# Shaping a nanobody against a DUF2218 protein

An aspartate projects from a helix of the target, offering its carboxylate to hydrogen-bond donors beside a patch of nonpolar and aromatic side chains. The target is a DUF2218 domain-containing protein from Fulvimarina, possibly a single domain of it, and the binder is a 122-residue nanobody.

Target sequence: MPASSTTFQTENATRYKQAMAKHFGHKIPVEETESAAVLGFEIGSGTIAITGDGLALTASSASADDLATIEDVLERHLERFAFREEFPKLHWQRAEAGEEG

Starting nanobody: QVQLVESGGGSAQPGGSLRLSCAVSGSISGISVMGWFRQAPGKQRELVARIVSSSGSTNYADSVKGRFTISRDNGWNTVYLQSNSLKPEDSAVYYCNVITLNEETYSVYSYWGQGTQVTVSS

This is the structural model for those sequences.
């Protein structure tokens, strides 16, 4: 199953995870724990997880094209909530490295 | 609803260039991903290039890297494919594709143009 991931270093990881979970929870299924939020899109899923130095974002979908859309949604919304700090272009890595594409 | 109008296809000599355009109208605030696909006779439709609306990130098929450039016109909702150093193998029907996202429901919709023929002489 196509999947990708990226990271974002920040000291505000908990605040951003909570803000994203609250925003999406008004619109789509969200499962939230202290350390992560799982977002249930019709086209796949996204995960926002707190790490030791920031956030890890993952996207997964049956379709590589839908995967690009989930990456866009996650990055764009994180950038929105991170408006008080510099937000770099995130580098998404596809999880099936070495597999046929 | 989103409507796609493609232009810029036609004939070229090997080594020549064509610029394809796809004008996107309708609910333009919801566009998430834009792209170009192509289908040659006897082959499956393949991705040529993709651009993500928010970040501007691009992806290219290996067969066109360094020769083709996808871009968009800010505020006009037009996506372009600048196709340089054309080869006979690039001959195909080229399709514009737009993926929209509704931020009220996070539903995703895919729209396709009718296609424009690119023919590179052998």
């Amino acid at each position: 199953m196509p999947a990708s991931s990226t990271t974002f270093q920040t000291e505000n990881a908990t605040r951003y995870k909570q803000a994203m979970a609250k925003h999406f929870g008004h619109k789509i299924p969200v499962e939230e724990t202290e350390s992560a939020a799982v977002l249930g899109f019709e086209i796949g899923s996204g995960t926002i997880a707190i790490t030791g130095d920031g956030l890890a974002l993952t996207a997964s979908s049956a379709s590589a094209d839908d995967l690009a859309t989930i990456e866009d949604v996650l990055e764009r919304h994180l950038e929105r909530f991170a408006f008080r700090e510099e937000f770099p272009k995130l580098h998404w890595q596809r999880a099936e490295a070495g597999e046929e594409g | 609803q989103v409507q796609l109008v493609e232009s810029g296809g036609g004939s070229a000599q090997p080594g020549g260039s064509l610029r394809l355009s796809c004008a996107v109208s309708g609910s333009i605030s919801g566009i998430s991903v834009m792209g170009w696909f192509r289908q040659a006779p006897g082959k499956q439709r393949e991705l040529v290039a993709r651009i993500v609306s928010s970040s501007g990130s691009t992806n290219y098929a290996d067969s066109v890297k360094g020769r083709f450039t996808i871009s968009r016109d800010n505020g006009w909702n037009t996506v372009y494919l600048q196709s340089n150093s054309l080869k006979p193998e690039d001959s195909a029907v080229y399709y514009c594709n737009v993926i929209t996202l509704n931020e009220e429901t996070y539903s995703v919709y895919s729209y396709w143009g009718q296609g424009t023929q690119v023919t590179v002489s052998s």

All structures here, and all verdicts on binding, are computed rather than measured. Residues are numbered sequentially along each chain, not by an antibody scheme.

The aspartate is target Asp72, which accepts hydrogen bonds from the binder's Ser32 in CDR1 and Ser54 in CDR2, while CDR3 covers the nonpolar patch. Each round mutates the current lead, the best design so far.

## Round 1: S107M

Binder Ser107, in CDR3, only grazes target Glu42. Swap in S107M and the nanobody is predicted to bind much like the starting design. Methionine rests against Glu42, and binder Ile99 meets target Thr69, but these contacts seem to add little. The mutation is dropped.

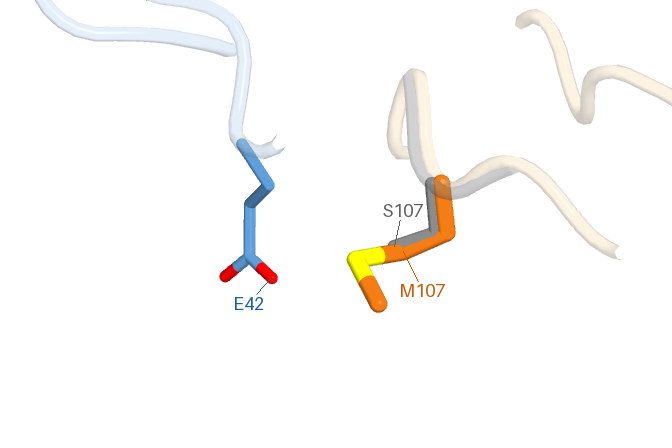
S107M beside target Glu42, with the old side chain in gray, the new one in orange and target residues in blue. In every panel, a dashed line is a polar contact in that particular model; the discussion ignores those that don't recur across predictions.

## Round 2: E103Q/T105D/Y106S/V108F

In CDR3, Glu103 forms salt bridges with target Arg76 and Arg80, Thr105 brushes target Ile28, and Val108 lies against target Ile43. Binder Tyr106 hydrogen-bonds to the target's His23 and His77 while nestling among its Phe24, Lys27, Ile28, Phe41 and Val73.

For this variant, the predicted strength of binding shrinks sharply, and the lead stands. No reliable pose emerges. Losing the tyrosine ring and the glutamate charge could be costly, but the mutations cannot be judged separately.

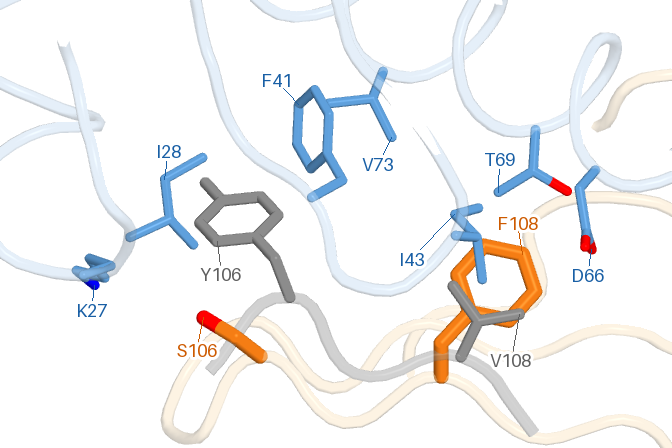
Y106S and V108F laid onto the earlier pose, near target Lys27, Ile28, Phe41, Ile43 and Val73.

## Round 3: S107K

Binder Ser107, at the fringe of target Glu42, now becomes lysine. Computed affinity improves over the current lead, and S107K is carried forward. Lysine also makes only glancing contact, so the contacts do not explain the gain, although longer-range attraction to the glutamate is plausible.

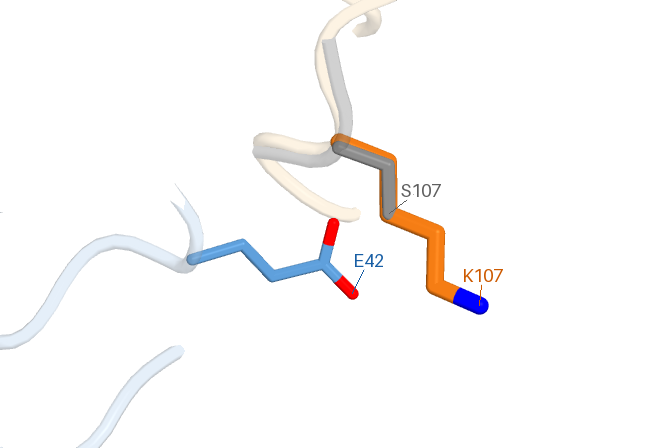
S107K beside target Glu42.

## Round 4: S55D/I99S/E104W/Y106S

Ser55 in CDR2 skims target Glu75 and Lys89. In CDR3, Ile99 and Glu104 lightly touch target Thr69 and Lys27 respectively, and Tyr106 occupies the nonpolar patch.

If you make these mutations, modelled binding goes down steeply, and they are discarded. The variant cannot be placed on the target with confidence. Y106S, shared with round 2, is a suspect, though neither round isolates it.

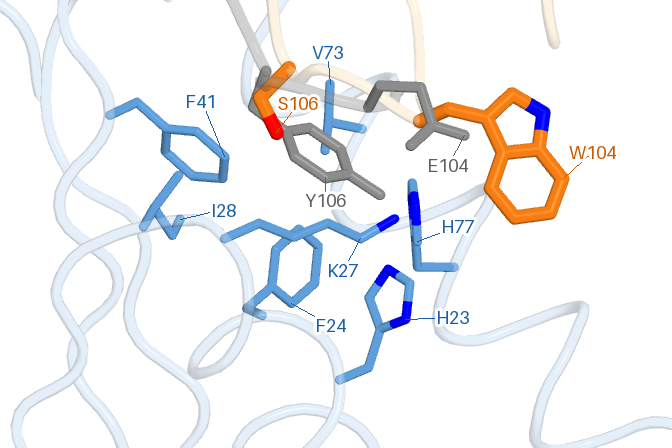
Y106S and E104W laid onto the earlier pose, near target His23, Phe24, Lys27, Ile28 and His77.

## Round 5: Y106M

Binder Tyr106 combines broad nonpolar contact with hydrogen bonds to target His23 and His77. In this model, Y106M appears to leave the nanobody worse at binding, so tyrosine stays.

Methionine still touches target Phe24, Lys27 and Ile28, but gives up the histidine bonds, Phe41 and Val73. New contacts from binder Glu103 to target His77 and binder Ile99 to target Thr69 apparently fail to compensate in this background.

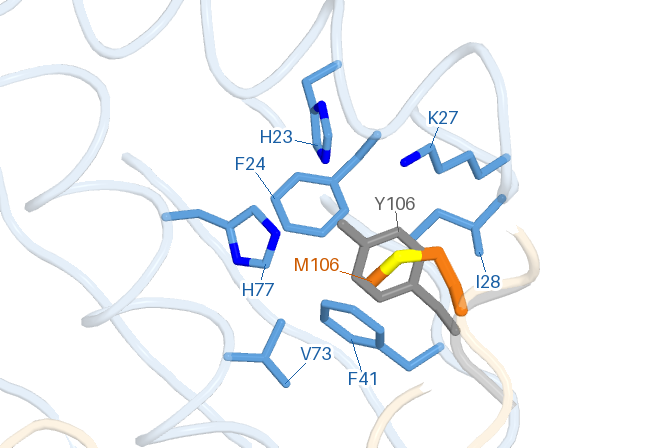
Y106M among target His23, Phe24, Lys27, Ile28, Phe41, Val73 and His77.

## Round 6: S110K

Ser110, late in CDR3, has no lasting contact with the target. Swap in S110K and the nanobody ends up a stronger predicted binder, becoming the current lead. Lys110 forms a salt bridge with target Asp66, and binder Ile99 settles against target Asp65. The long, positive side chain probably helps by reaching a carboxylate that serine cannot.

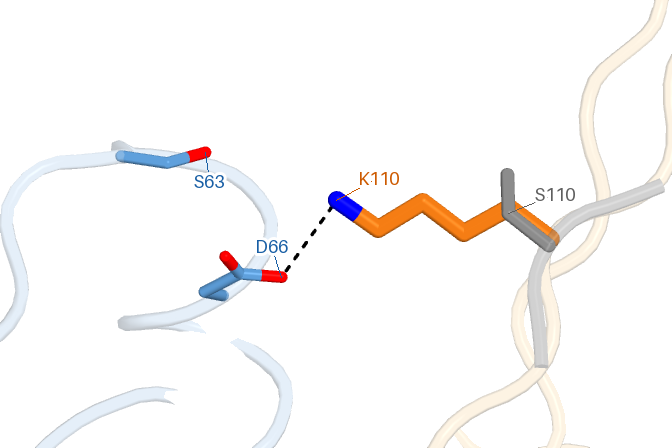
S110K with target Ser63 and Asp66.

## Round 7: Y106M

In the lead carrying Lys110, binder Tyr106 still spans the nonpolar patch and bonds to target His23 and His77. For the Y106M variant, the computed strength of binding shrinks, and the mutation is set aside. Methionine again reaches only target Phe24, Lys27 and Ile28, while binder Glu103 bonds to target His77. Reduced coverage of the patch remains the likely cost.

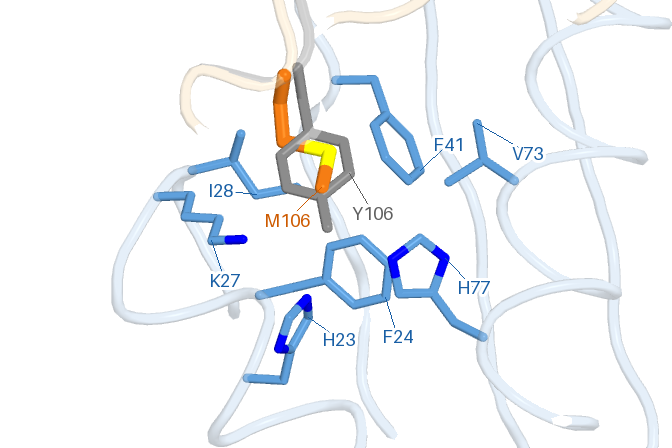
Y106M near target His23, Phe24, Lys27, Ile28, Phe41, Val73 and His77.

## Round 8: S54K

Ser54 in CDR2 hydrogen-bonds to target Asp72 through both backbone and side chain, and leans on target Arg76. Predicted affinity with S54K improves over the current lead, and the mutation is kept.

Lysine retains only the Arg76 contact. Binder Ser55 also loses a backbone bond to target Lys89, and binder Ile99 leaves target Asp65. These losses do not explain the gain, but they suggest that the serine hydroxyl is dispensable.

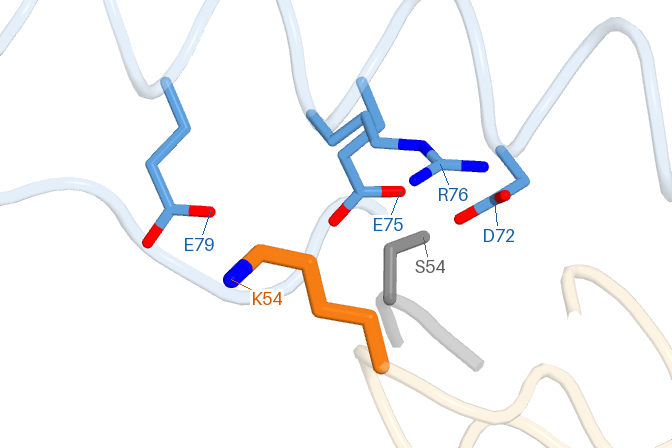
S54K with target Asp72, Glu75, Arg76 and Glu79.

## Round 9: V52I/K54A/N97K/L101F

In CDR2, Val52 touches target Asp72 and Lys54 touches target Arg76. In CDR3, Asn97 makes no steady contact, and Leu101 rests on target Val73. If you make all four mutations, predicted binding goes up, and the set is carried forward.

Binder Ile52 extends to target Ala68. Binder Ala54 recovers the backbone bond to target Asp72 and fits against the target's Glu75 and Arg76. Binder Lys97 forms a salt bridge with target Asp65, while binder Phe101 stays on target Val73.

There are losses too: binder Glu103 releases target Lys27 and Arg76, and binder Tyr106 leaves target Phe41. Closer packing and the added charge pair may outweigh these, but no single mutation can take the credit.

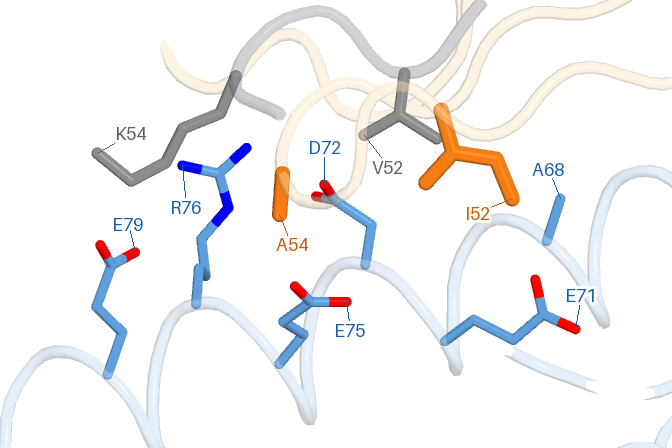
K54A and V52I along target Ala68, Glu71, Asp72, Glu75, Arg76 and Glu79.

## Round 10: R50Y

Arg50 in CDR2 touches target Ala64 and pairs with target Asp65, but lies near the like charge of target Arg94. In this model, R50Y appears to leave the nanobody no better or worse at binding, so arginine remains.

Tyrosine hydrogen-bonds to Arg94 and contacts target Ala64 and Ala68. Relief of repulsion may roughly balance the lost salt bridge and the reduced packing of binder Ser32 and Ala54.

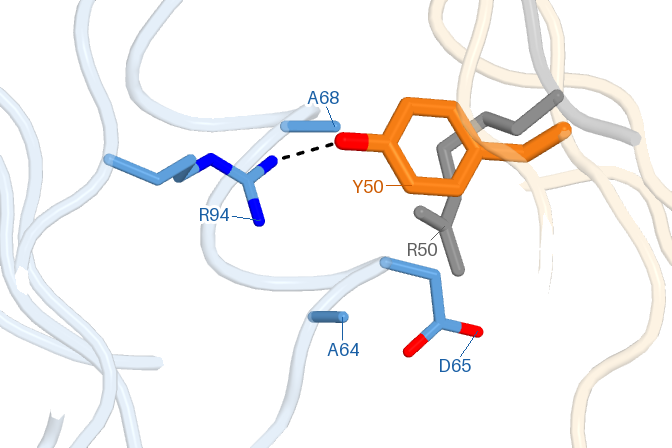
R50Y with target Ala64, Asp65, Ala68 and Arg94.

## Round 11: V33L

Val33 in CDR1 sits against target Ala68 and Thr69. Swap in V33L and the nanobody ends up a weaker predicted binder, leaving the lead unchanged. Leucine contacts target Asp65 instead, and binder Lys97 loses its packing there. The longer side chain probably fits poorly so close to the helix.

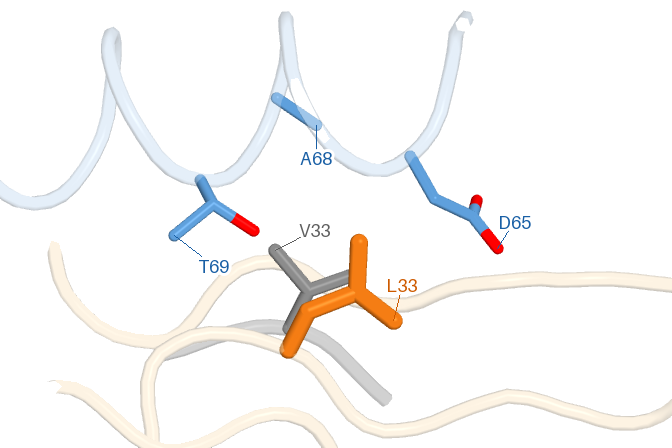
V33L with target Asp65, Ala68 and Thr69.

## Round 12: S57A/Y106M

Ser57 in CDR2 only brushes target Leu90. Binder Tyr106 now bonds to target His23 and touches target Phe24, Lys27 and Ile28. For the S57A/Y106M variant, the predicted strength of binding grows, and both mutations enter the lead.

Binder Ala57 makes no steady contact, while Met106 lies against target His23, Phe24, Lys27 and Ile28. Binder Phe101 gains target Phe24 and His77, and binder Val108 gains target Thr69.

Y106M alone lowers predicted binding in rounds 5 and 7, where binder position 101 is leucine. With phenylalanine there, tyrosine has fewer contacts to lose, and a flexible methionine may let the neighboring ring settle into the patch. A contribution from S57A cannot be excluded.

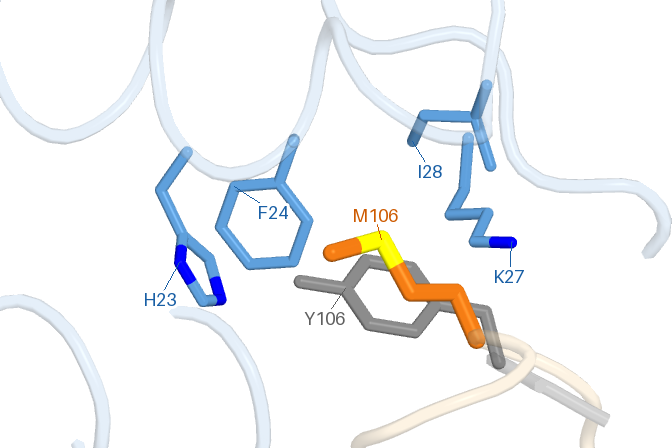
Y106M with target His23, Phe24, Lys27 and Ile28.

## Round 13: V33Y

Binder Val33 still rests on target Ala68 and Thr69. Computed affinity with V33Y declines from the current lead, and valine is retained. Tyrosine touches Ala68 and hydrogen-bonds to target Asp65, but binder Arg50 loses its salt bridge to that aspartate. As with leucine, extra bulk seems to disturb a neighbor.

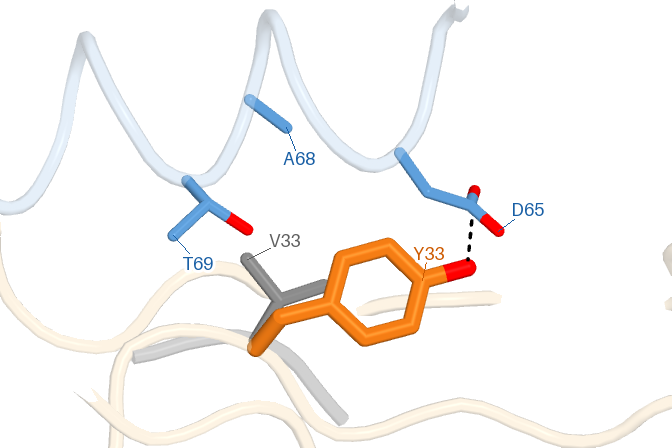
V33Y with target Asp65, Ala68 and Thr69.

## Round 14: I52H/S53Y/V108W/K110N

In CDR2, Ile52 contacts target Ala68 and Asp72, and binder Ser53 grazes the latter. In CDR3, Val108 touches target Ile43 and Thr69, while Lys110 pairs with target Asp66. If you make these mutations, modelled binding falls greatly, and none is kept.

Binder His52 turns to target Glu71, while binder Tyr53 and Asn110 make no lasting contact. Binder Trp108 spreads onto target Phe41, Ile70 and Val73, but binder Phe101 loses target Phe24 and Phe41. Competition between the rings, the lost salt bridge and altered CDR2 packing could all contribute.

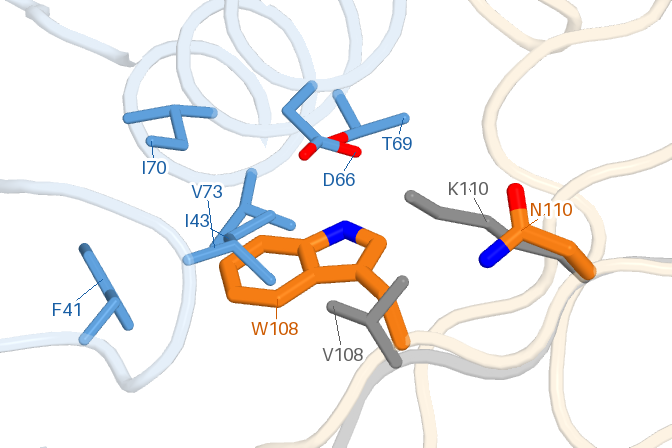
V108W and K110N with target Phe41, Ile43, Asp66, Thr69, Ile70 and Val73.

## Round 15: S53K

Ser53 in CDR2 makes only slight contact with target Asp72. In this model, S53K appears to leave binding about the same, and it is not adopted. Lysine merely skims target Asp72 and Lys89, suggesting that a positive charge near an acid is not always enough.

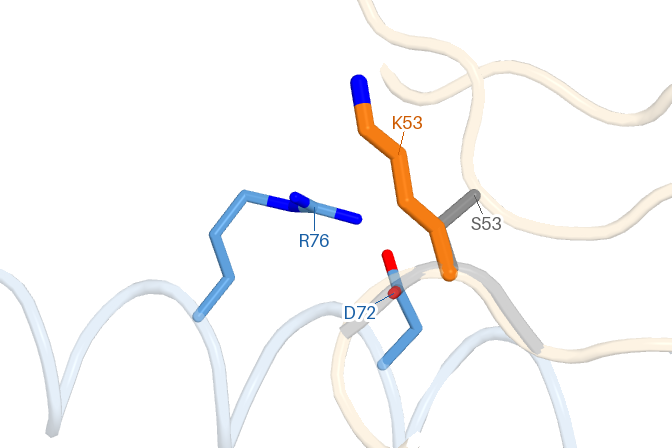
S53K with target Asp72 and Arg76.

## Round 16: S32A/I52L/A54M/F101L

Binder Ser32, Ile52 and Ala54 surround target Asp72, while binder Phe101 contacts target Phe24, Phe41, Val73 and His77. Swap in this set and the nanobody ends up a far weaker predicted binder, so the lead stands.

Binder Ala32 loses the hydrogen bond to Asp72, and Leu52 keeps only target Ala68. Binder Met54 retains its backbone bond and reaches target Glu79, while binder Leu101 touches only target Val73. Thinner contact at both the aspartate and the nonpolar patch probably matters, though the shares are unknown.

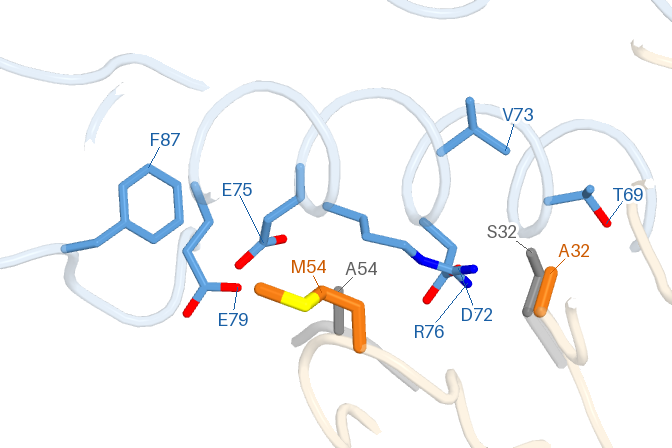
A54M and S32A near target Thr69, Asp72, Glu75, Arg76 and Glu79.

## Round 17: I52F

Binder Ile52 fits against target Ala68 and Asp72. For the I52F variant, the computed strength of binding shrinks sharply, and isoleucine stays.

Phenylalanine keeps Ala68 but trades Asp72 for target Glu71. Although binder Ser53 gains a backbone bond to Asp72, binder Val33 loses target Thr69 and binder Arg50 loses target Ala64. The ring is probably too bulky to let its neighbors sit close to the helix.

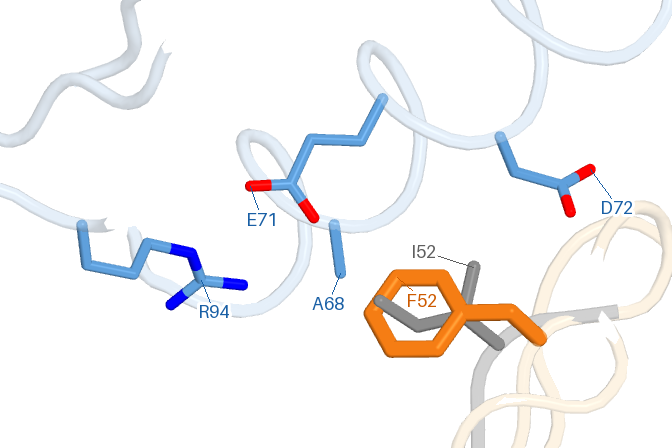
I52F with target Ala68, Glu71, Asp72 and Arg94.

## What the target wants from a binder

The best design comes from round 12 and carries V52I/S54A/S57A/N97K/L101F/Y106M/S107K/S110K. It is predicted to bind far better than the starting nanobody, with a confidently modelled interface.

Final sequence: QVQLVESGGGSAQPGGSLRLSCAVSGSISGISVMGWFRQAPGKQRELVARIISASGATNYADSVKGRFTISRDNGWNTVYLQSNSLKPEDSAVYYCKVITFNEETMKVYKYWGQGTQVTVSS

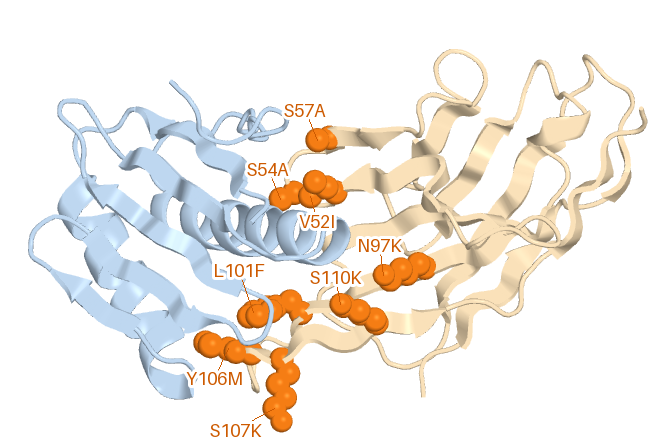
The final complex, with the target in pale blue, the binder in pale orange and side chains that differ from the start as orange spheres.

Along the target helix bearing Ala68 and Asp72, the predictions favor a close fit: a hydrogen-bonding serine at binder position 32, β-branched aliphatic residues at 33 and 52, and an alanine at 54 that bonds through its backbone. At the acidic start of that helix they favor positive partners, with binder Arg50 and Lys97 meeting target Asp65 and binder Lys110 meeting target Asp66. Tyrosine serves about equally at binder position 50, and lysine helps at 107 without a clear contact.

Over the nonpolar patch around target Phe24, the favored arrangement combines an aromatic Phe101 with hydrophobic Met106 and Val108 on the binder, flanked by a salt bridge from binder Glu103 to target Arg80. The choice at 106 appears to depend on its surroundings, since tyrosine outperforms methionine while 101 is leucine.

The predictions argue against enlarging binder Val33 or placing phenylalanine at 52. Serine at 106 and tryptophan at 108 also warrant caution, although both appear only alongside other mutations.